A binder at this site had to reconcile two kinds of chemistry: charged side chains that are costly to strip of water, and aromatic rings and glycine-exposed backbone that call for close packing. The site, largely helical, belonged to the uncharacterized rice protein Os08g0218700/LOC_Os08g12160 (Oryza sativa subsp. japonica), and the binder was an antibody Fv. All structures and binding outcomes were computational estimates, and none was measured.

Target: AKEEKPVVVLPPAAAPGEAPSADAAAFVRSCCDTALQADRDGSSFCYYHLLPYAAFFEGNQVKVAEVAATILSTNLWVYVDQLRKVQGGAGKGDPNLNACVDDFSVAAGENITREALQSLGRLAAAGNGKRSKEDLENAQKWIKGVEKPYNGGIGKASGCEIGYLFTYSDDLPAQKTLGYTFDTASSLINHIKL

Starting Fv: VH: EVQLVQSGAEVKKPGASVKVSCKASGYTFTDYYIHWVRQAPGQGLEWIGWIFPNSGGTQYNEKFQGRATLTADTSTSTAYLELSSLRSEDTAVYYCARHSAIFWYYFDYWGQGTLVTVSS VL: DIVMTQSPDSLAVSLGERATINCKSSNSVLISEWNKNYLAWYQQKPGQPPKLLIYWASTRESGVPDRFSGSGSGTDFTLTISSLQAEDVAVYYCQQYYKYPTFGQGTKVEIK

This is the structural model for those sequences.
């Protein structure tokens, strides 16, 4: 049977042209700047993509990380779908593409994603000083798994080399921003205070 | 304090080979692709290929396929370009430049360049 | 491959005057999901490697003076030096990173 689309629920985004309150926008900017302070591109990406959800956060940095993780999950699923289409067409028989489909399919897996998002949900519901170390570690473990197809986790049995996927750039639009989406989620999760 | 320091100028005869080194410091060598770009006198920039030191994977501009060989030594944080069957039109400054594995990137740091002169 | 075409090939501008360099790509380099153009500008002074000036078409690299600005979207881009200074004499290159990198042919900027 085909694998089901993961259950991914984003809060309502602001309609195009609707501005968040100044306080909500400032909160998003603060979270992004703090988490990605050393990344000259990443803070701008973080702010641009999370601002539409500003009304949802209500001053809770963990909700920011939760939305970022949900966006990453959605983008991973879309990317795997794109990779599979290339695998059936222009990329038929390419062993590197086959390895990349396998590696990203694991990263986008419904169970590991659901567990990570549930852990973030519990972290968001708990107050400062009451957050579970185990829940944070679960979310961090998922992020490390998503990292494996890139450079931080590749060095072992994976045959996926991201550089070769540039051959298919026109057929892989999600690839263009996936690294930034990953970096945003990873940085925000790693800055959650217990 | 990211640095890419290349080997010195080379003078070669047609038909010979040349090997240019690029020593990296100030960052995690295995996190970045190393690209090689050349510039003939009075000309623009021409991409040769990339190596990813983490995997040893390479890809070449088809113009250089079969003549260029990219390697990396992770123990010394050094990338190498070897170009064989040299012709006078291979006379150029050869640059290394880095590119992040996670991000779809411009080249933020370049080596100082290595002049290779091919003359009879 | 995405072909990058710059104009003019050379440009002479008086000290303190505006210099304008154009770059056109054969295909769009806009990522609509992020609303960013995957285009960079480099400065290359004689005997030196290229130095990154601008990325994402309009974002200045750290340490680059405010007189440098980038604009444009899709296929048409511009680098502007608002008040040319002596140290700005160089060749300027645009580069796309939407696909495997390709560079424009360069624009030489000189003092008139």
């Amino acid at each position: 049977a085909k694998e089901e689309k993961p259950v991914v629920v984003l809060p309502p985004a602001a309609a195009p042209g609707e501005a968040p309150s100044a306080d909500a926008a400032a909160f998003v900017r603060s979270c992004c700047d703090t988490a990605l302070q050393a990344d000259r591109d990443g803070s701008s990406f973080c702010y641009y993509h999370l601002l539409p959800y500003a009304a949802f956060f209500e001053g809770n940095q963990v909700k920011v990380a939760e939305v970022a993780a949900t966006i990453l999950s959605t983008n991973l699923w879309v990317y795997v779908d794109q990779l599979r289409k290339v695998q059936g067409g222009a990329g038929k028989g390419d062993p590197n593409l086959n390895a990349c489909v396998d590696d990203f399919s694991v990263a986008a897996g419904e169970n590991i994603t659901r567990e990570a998002l549930q852990s973030l949900g519990r972290l968001a519901a708990a107050g400062n000083g009451k957050r579970s170390k185990e829940d944070l570690e679960n979310a961090q473990k998922w992020i490390k798994g998503v990292e494996k197809p890139y450079n931080g986790g590749i060095g072992k049995a994976s045959g996926c080399e991201i550089g070769y996927l540039f051959t298919y750039s026109d057929d892989l639009p999600a690839q263009k921003t996936l690294g930034y989406t990953f970096d945003t989620a990873s940085s925000l999760i790693n800055h959650i205070k217990l | 304090e990211v640095q890419l320091v290349q080997s010195g100028a080379e003078v070669k005869k047609p038909g010979a080979s040349v090997k240019v080194s690029c020593k990296a410091s100030g960052y995690t060598f295995t996190d970045y692709y190393i690209h090689w770009v050349r510039q003939a006198p009075g000309q623009g920039l021409e991409w040769i290929g990339w190596i990813f030191p983490n995997s040893g994977g390479t890809q070449y501009n088809e113009k250089f396929q079969g003549r260029a060989t990219l390697t990396a030594d992770t123990s010394t944080s050094t990338a190498y370009l070897e170009l064989s069957s040299l012709r006078s039109e291979d006379t150029a400054v050869y640059y290394c430049a880095r590119h992040s594995a996670i991000f779809w990137y411009y080249f933020d740091y370049w080596g100082q360049g290595t002049l290779v002169t091919v003359s009879s | 491959d995405i072909v990058m075409t710059q104009s003019p090939d050379s440009l002479a501008v008086s000290l303190g005057e505006r210099a304008t360099i154009n770059c056109k790509s054969s295909n769009s380099v806009l990522i609509s999901e992020w609303n960013k153009n995957y285009l960079a500008w480099y400065q290359q002074k004689p005997g030196q490697p290229p130095k990154l000036l601008i990325y994402w078409a309009s974002t200045r690299e750290s340490g680059v003076p405010d007189r440098f600005s980038g604009s444009g979207s899709g296929t048409d881009f511009t680098l502007t030096i608002s008040s040319l200074q002596a140290e700005d004499v160089a060749v300027y290159y645009c580069q796309q990173y939407y696909k495997y990198p390709t560079f424009g042919q360069g624009t030489k900027v000189e003092i008139k």

Numbering is sequential along each chain, and residues without a heavy-chain or light-chain label are the target's.

Step 1 combined heavy-chain F52L + light-chain Y38G + light-chain K99Y. The phenylalanine had rested against Asn151 and Glu161, the tyrosine had hydrogen-bonded to the Lys176 backbone, and the lysine had touched Ser169 and formed a salt bridge with Asp170. Predicted affinity decreased sharply, and the start remained the running best. The variant could not be placed reliably, and blame could not be divided.

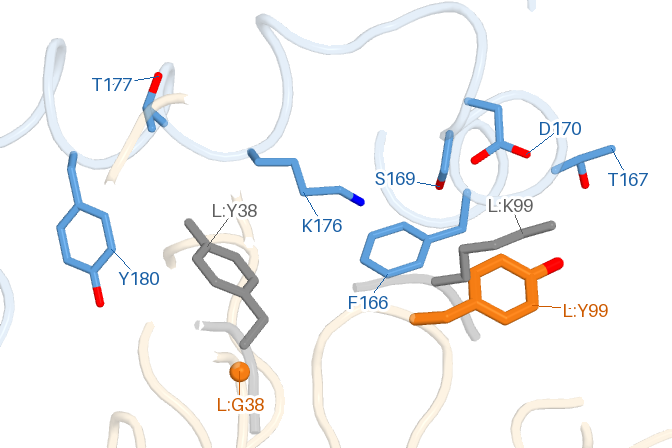
Light-chain K99Y + light-chain Y38G near Asp170 and Lys176, with old side chains gray, new ones orange and target residues blue. Only one of the repeated predictions is pictured each time, with dashes for its possible hydrogen bonds; only those that persist from model to model count as bonds in the text.

Step 2 made light-chain K99Q alone, replacing the same partner of Ser169 and Asp170. It was predicted to impair binding severely and was dropped. No dependable pose emerged, suggesting that neutral glutamine could not sustain an important interaction with the carboxylate.

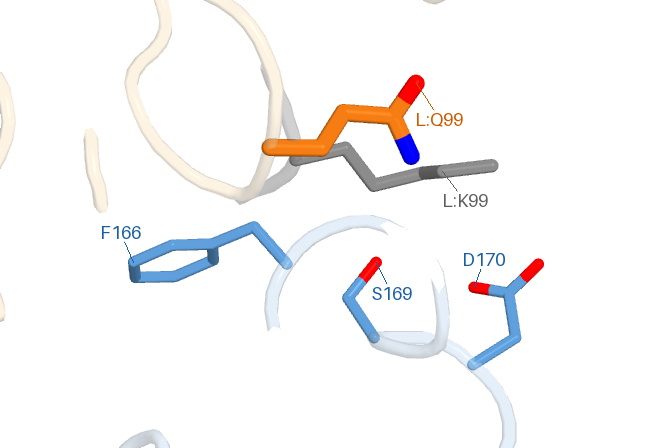
Light-chain K99Q with Phe166, Ser169 and Asp170.

Step 3 tried heavy-chain G57D + heavy-chain Q59W + light-chain K36S. The glycine had grazed Tyr164, the glutamine had lain against it, and the lysine had just reached Ser44. Computed binding went down steeply, and the set was discarded. The pose was uncertain, so repulsion from Glu161 and crowding at Tyr164 were only possibilities.

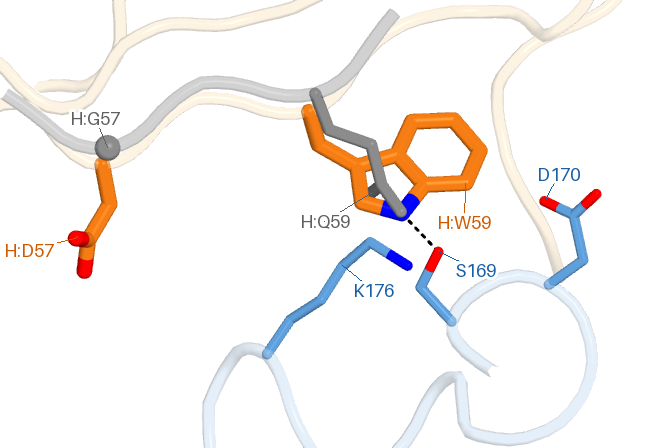
Heavy-chain Q59W + heavy-chain G57D, with the old binder overlaid on the new pose and Ser169, Asp170 and Lys176 drawn.

Step 4 introduced heavy-chain G57N + heavy-chain Y105W + light-chain I31T. The glycine had brushed Tyr164, the tyrosine had skimmed Asp41 and Tyr180, and the isoleucine had leaned on Lys176. The variant was expected to be a slightly stronger binder and became the running best. In a shifted pose, the asparagine hydrogen-bonded to Glu161 and met Tyr164, the tryptophan covered Gly163 and Phe166, and the threonine hardly reached Lys176. Heavy-chain Phe103 traded Tyr180 and Asp183 for Tyr150, Ile162 and Gln175. The amide and the larger ring may both have helped, but neither was tested alone.

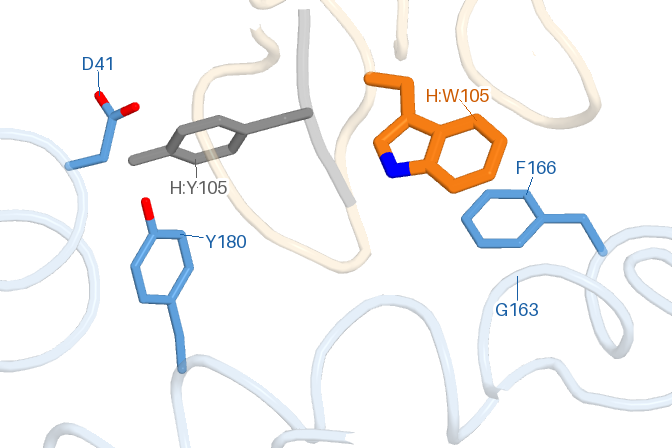
Heavy-chain Y105W with Asp41, Gly163, Phe166 and Tyr180.

Step 5, light-chain S62Q, replaced a serine in glancing contact with Arg40. Predicted affinity was essentially unchanged, so the serine stayed. The glutamine found no lasting partner, as might be expected at the interface's edge.

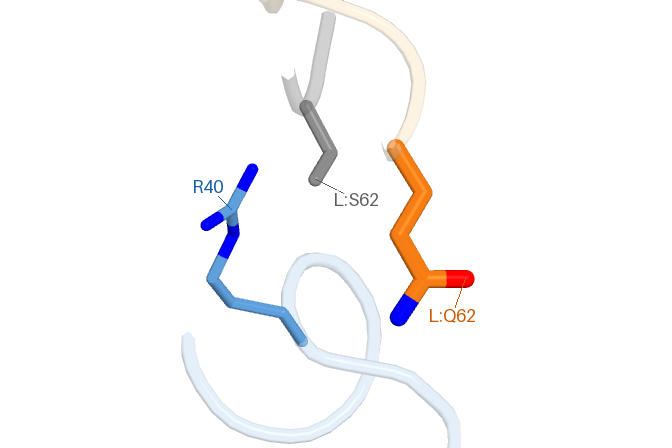
Light-chain S62Q and Arg40.

Step 6 paired heavy-chain W105Y + light-chain K99L, exchanging the tryptophan on Gly163 and Phe166 and the lysine bridging to Asp170. The pair was computed to be strongly unfavorable and was rejected. No credible pose was found. Tyrosine had served in the start, so suspicion fell mainly on leucine, which offered a carboxylate no polar partner.

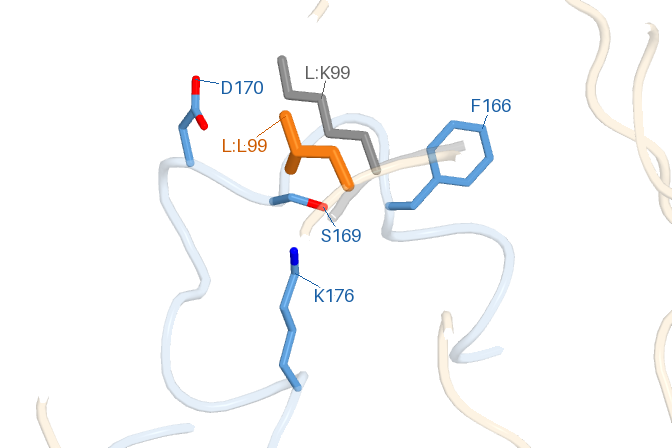
Light-chain K99L with Phe166, Ser169, Asp170 and Lys176.

Step 7 made heavy-chain F52H, where the phenyl ring had pressed against Glu161. Predicted affinity increased, giving a new running best. Histidine kept the packing and added a hydrogen bond to Glu161. A polar ring probably suited this carboxylate better than a hydrocarbon because it repaid some of the lost hydration.

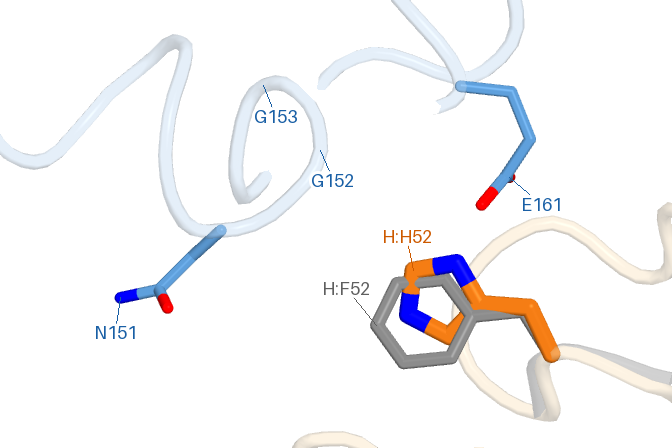
Heavy-chain F52H with Asn151, Gly152, Gly153 and Glu161.

Step 8 tried heavy-chain W50Y + heavy-chain A101Y. The tryptophan had spanned Glu161, Gly163 and Tyr164, while the alanine had lacked a stable contact. The variant was expected to be a weaker binder and was set aside. Heavy-chain Tyr50 bonded to the Tyr164 backbone but lost Glu161, and heavy-chain Tyr101 bonded to the Gly179 backbone. These hydrogen bonds apparently did not offset packing lost there and at Tyr150, Leu178 and Tyr180.

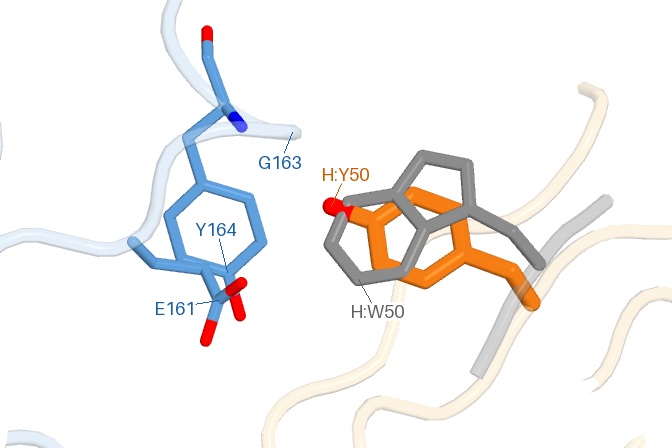
Heavy-chain W50Y with Glu161, Gly163 and Tyr164.

Step 9 combined heavy-chain Y33H + heavy-chain A101S + light-chain W56R. The tyrosine had packed against and hydrogen-bonded to Glu161 and the Gly163 backbone, the alanine had no regular partner, and the tryptophan had bonded to Asp41. Computed binding stayed about level, and the running best stood. Histidine kept only the Glu161 bond, serine remained unengaged, and arginine formed a salt bridge with Asp41 and a hydrogen bond to Tyr180. Gains and losses may have cancelled.

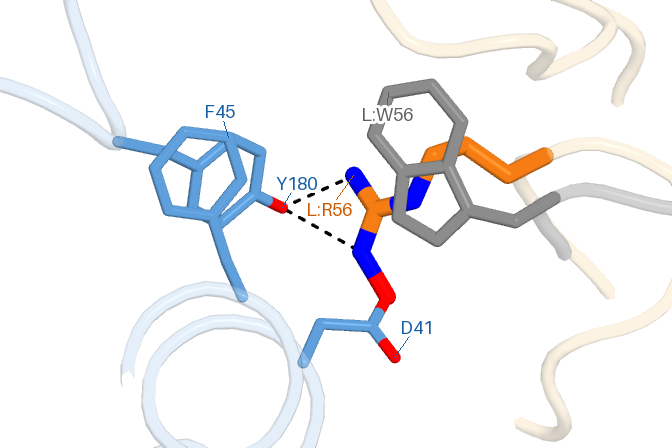
Light-chain W56R with Asp41, Phe45 and Tyr180.

Step 10 made heavy-chain T58Q + heavy-chain W104M + light-chain K99H. The threonine's backbone had bonded to Tyr164, the tryptophan had touched Asp41, Gly179 and Tyr180 and bonded to the Lys176 backbone, and the lysine had held Ser169 and Asp170. The set was computed to be roughly neutral and was not kept. Glutamine preserved the backbone bond, methionine lay against Lys176 and Tyr180, and histidine touched Ser169 and hydrogen-bonded to Asp170. A well-placed hydrogen bond could apparently stand in for the salt bridge.

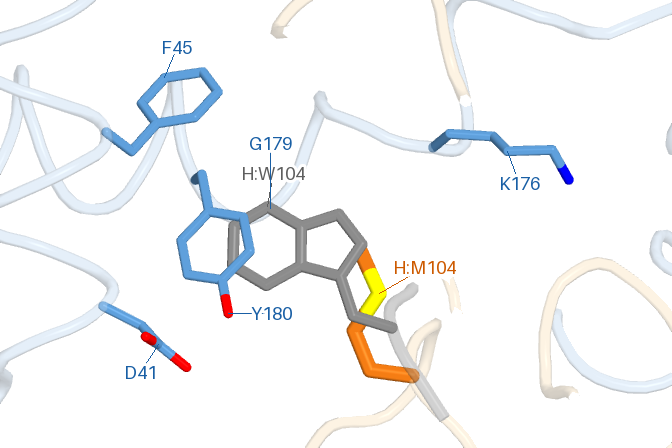
Heavy-chain W104M with Asp41, Lys176, Gly179 and Tyr180.

Step 11 introduced heavy-chain A101H + heavy-chain W104Y + light-chain N27K. Of the old residues, only the tryptophan had made steady contacts, at Asp41, Lys176, Gly179 and Tyr180. The replacements were predicted to improve binding and were carried forward. Histidine settled on Gly179, tyrosine packed along Lys176, Gly179 and Tyr180 and hydrogen-bonded to their backbone, and lysine formed a salt bridge with Asp170. Backbone recognition and charge pairing were both plausible contributors, but could not be separated.

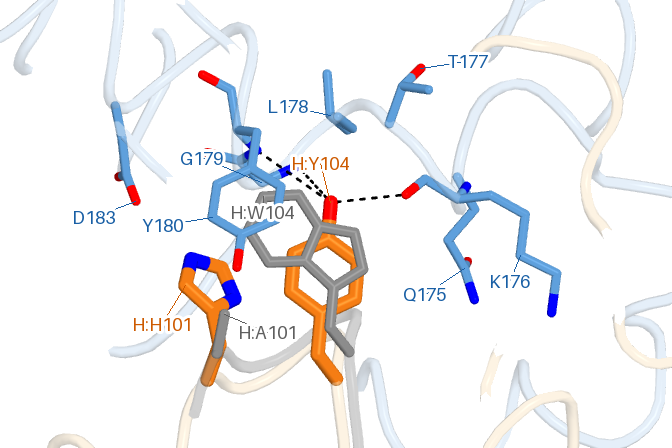
Heavy-chain W104Y + heavy-chain A101H with Lys176, Gly179, Tyr180 and neighboring residues.

Step 12 paired heavy-chain H101S + heavy-chain F103L. The histidine had touched Gly179, and the phenylalanine had sat among Tyr150, Ile162, Gln175, Leu178 and Gly179. Predicted affinity hardly moved, and the running best was retained. Serine only brushed Tyr150, while leucine kept Tyr150, Gln175 and Leu178, suggesting that a smaller hydrophobe sufficed and the histidine was dispensable.

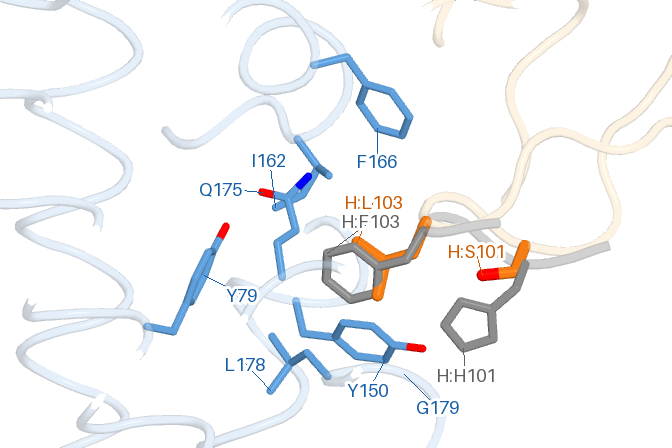
Heavy-chain F103L + heavy-chain H101S with Tyr150, Ile162, Gln175, Leu178 and Gly179.

Step 13 tried heavy-chain Y33G + heavy-chain Y104W + light-chain K27N. The first tyrosine had engaged Glu161 and Gly163, the second Lys176, Gly179 and Tyr180, and the lysine Asp170. The variant was expected to be a much weaker binder and was abandoned. It had no trustworthy pose. Two replacements restored previously tolerated residues, so losing the ring and hydroxyl of heavy-chain Tyr33 was the likeliest main cause.

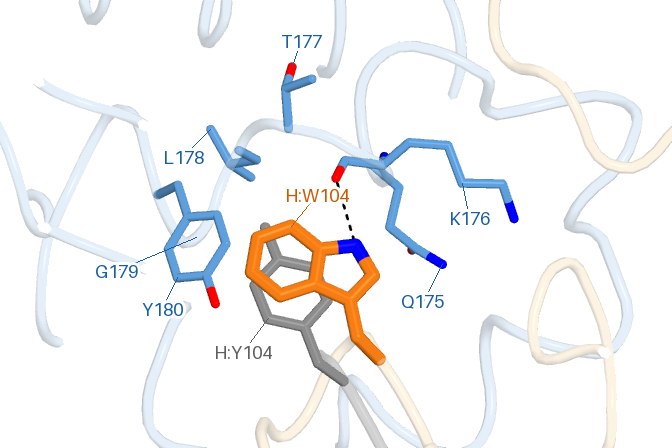
Heavy-chain Y104W with the stretch from Gln175 to Tyr180.

Step 14 combined heavy-chain Y33L + heavy-chain W50E + heavy-chain N54T. Both aromatics had contacted Glu161 and Gly163, the tryptophan also Tyr164, and the asparagine had bonded to the Asn151 backbone. Computed binding went down markedly, and nothing was adopted. With no reliable pose, lost aromatic packing and a new acid near Glu161 were only reasonable guesses.

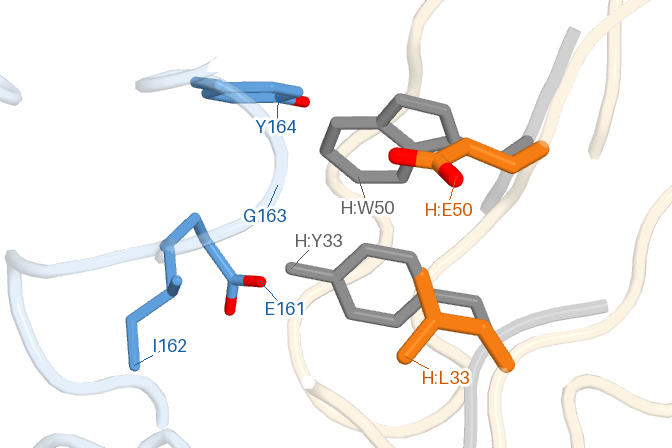
Heavy-chain W50E + heavy-chain Y33L with Glu161, Ile162, Gly163 and Tyr164.

The overall best came from step 11 and was expected to be a far stronger binder than the start, with a confidently modelled interface. It carried heavy-chain F52H + G57N + A101H + W104Y + Y105W and light-chain N27K + I31T.

Final Fv: VH: EVQLVQSGAEVKKPGASVKVSCKASGYTFTDYYIHWVRQAPGQGLEWIGWIHPNSGNTQYNEKFQGRATLTADTSTSTAYLELSSLRSEDTAVYYCARHSHIFYWYFDYWGQGTLVTVSS VL: DIVMTQSPDSLAVSLGERATINCKSSKSVLTSEWNKNYLAWYQQKPGQPPKLLIYWASTRESGVPDRFSGSGSGTDFTLTISSLQAEDVAVYYCQQYYKYPTFGQGTKVEIK

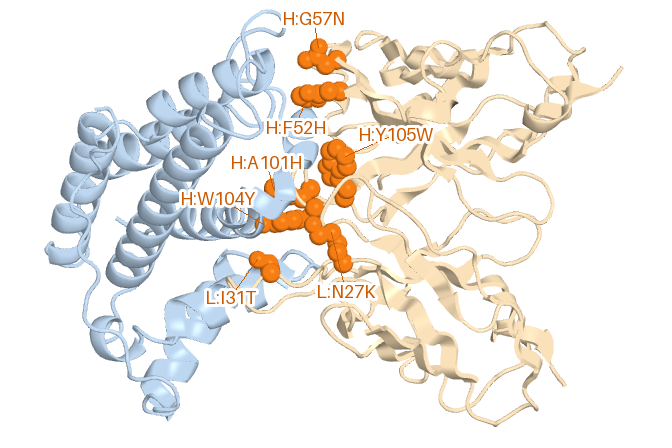
The final complex, with the target pale blue, the binder pale orange and side chains that differ from the start as orange spheres.

The predictions favored surrounding Glu161 with hydrogen-bond donors: heavy-chain Tyr33, His52, Ser55 and Asn57, of which only the histidine was tested alone. They favored broad rings over Gly163, Tyr164 and Phe166, supplied by heavy-chain Trp50 and heavy-chain Trp105. Heavy-chain position 103 suited a hydrophobe near Tyr150 and Leu178, and heavy-chain Tyr104 combined packing with bonds to helical backbone. Asp170 called for a lysine or a well-placed donor. Light-chain position 99 first filled that role, while light-chain Lys27 held the salt bridge in the final model.

The predictions argued against glutamine at light-chain position 99. On the weaker evidence of combined replacements, they also disfavored leucine or tyrosine there, acids near Glu161, a smaller side chain at heavy-chain position 50, and loss of the polar ring at heavy-chain position 33.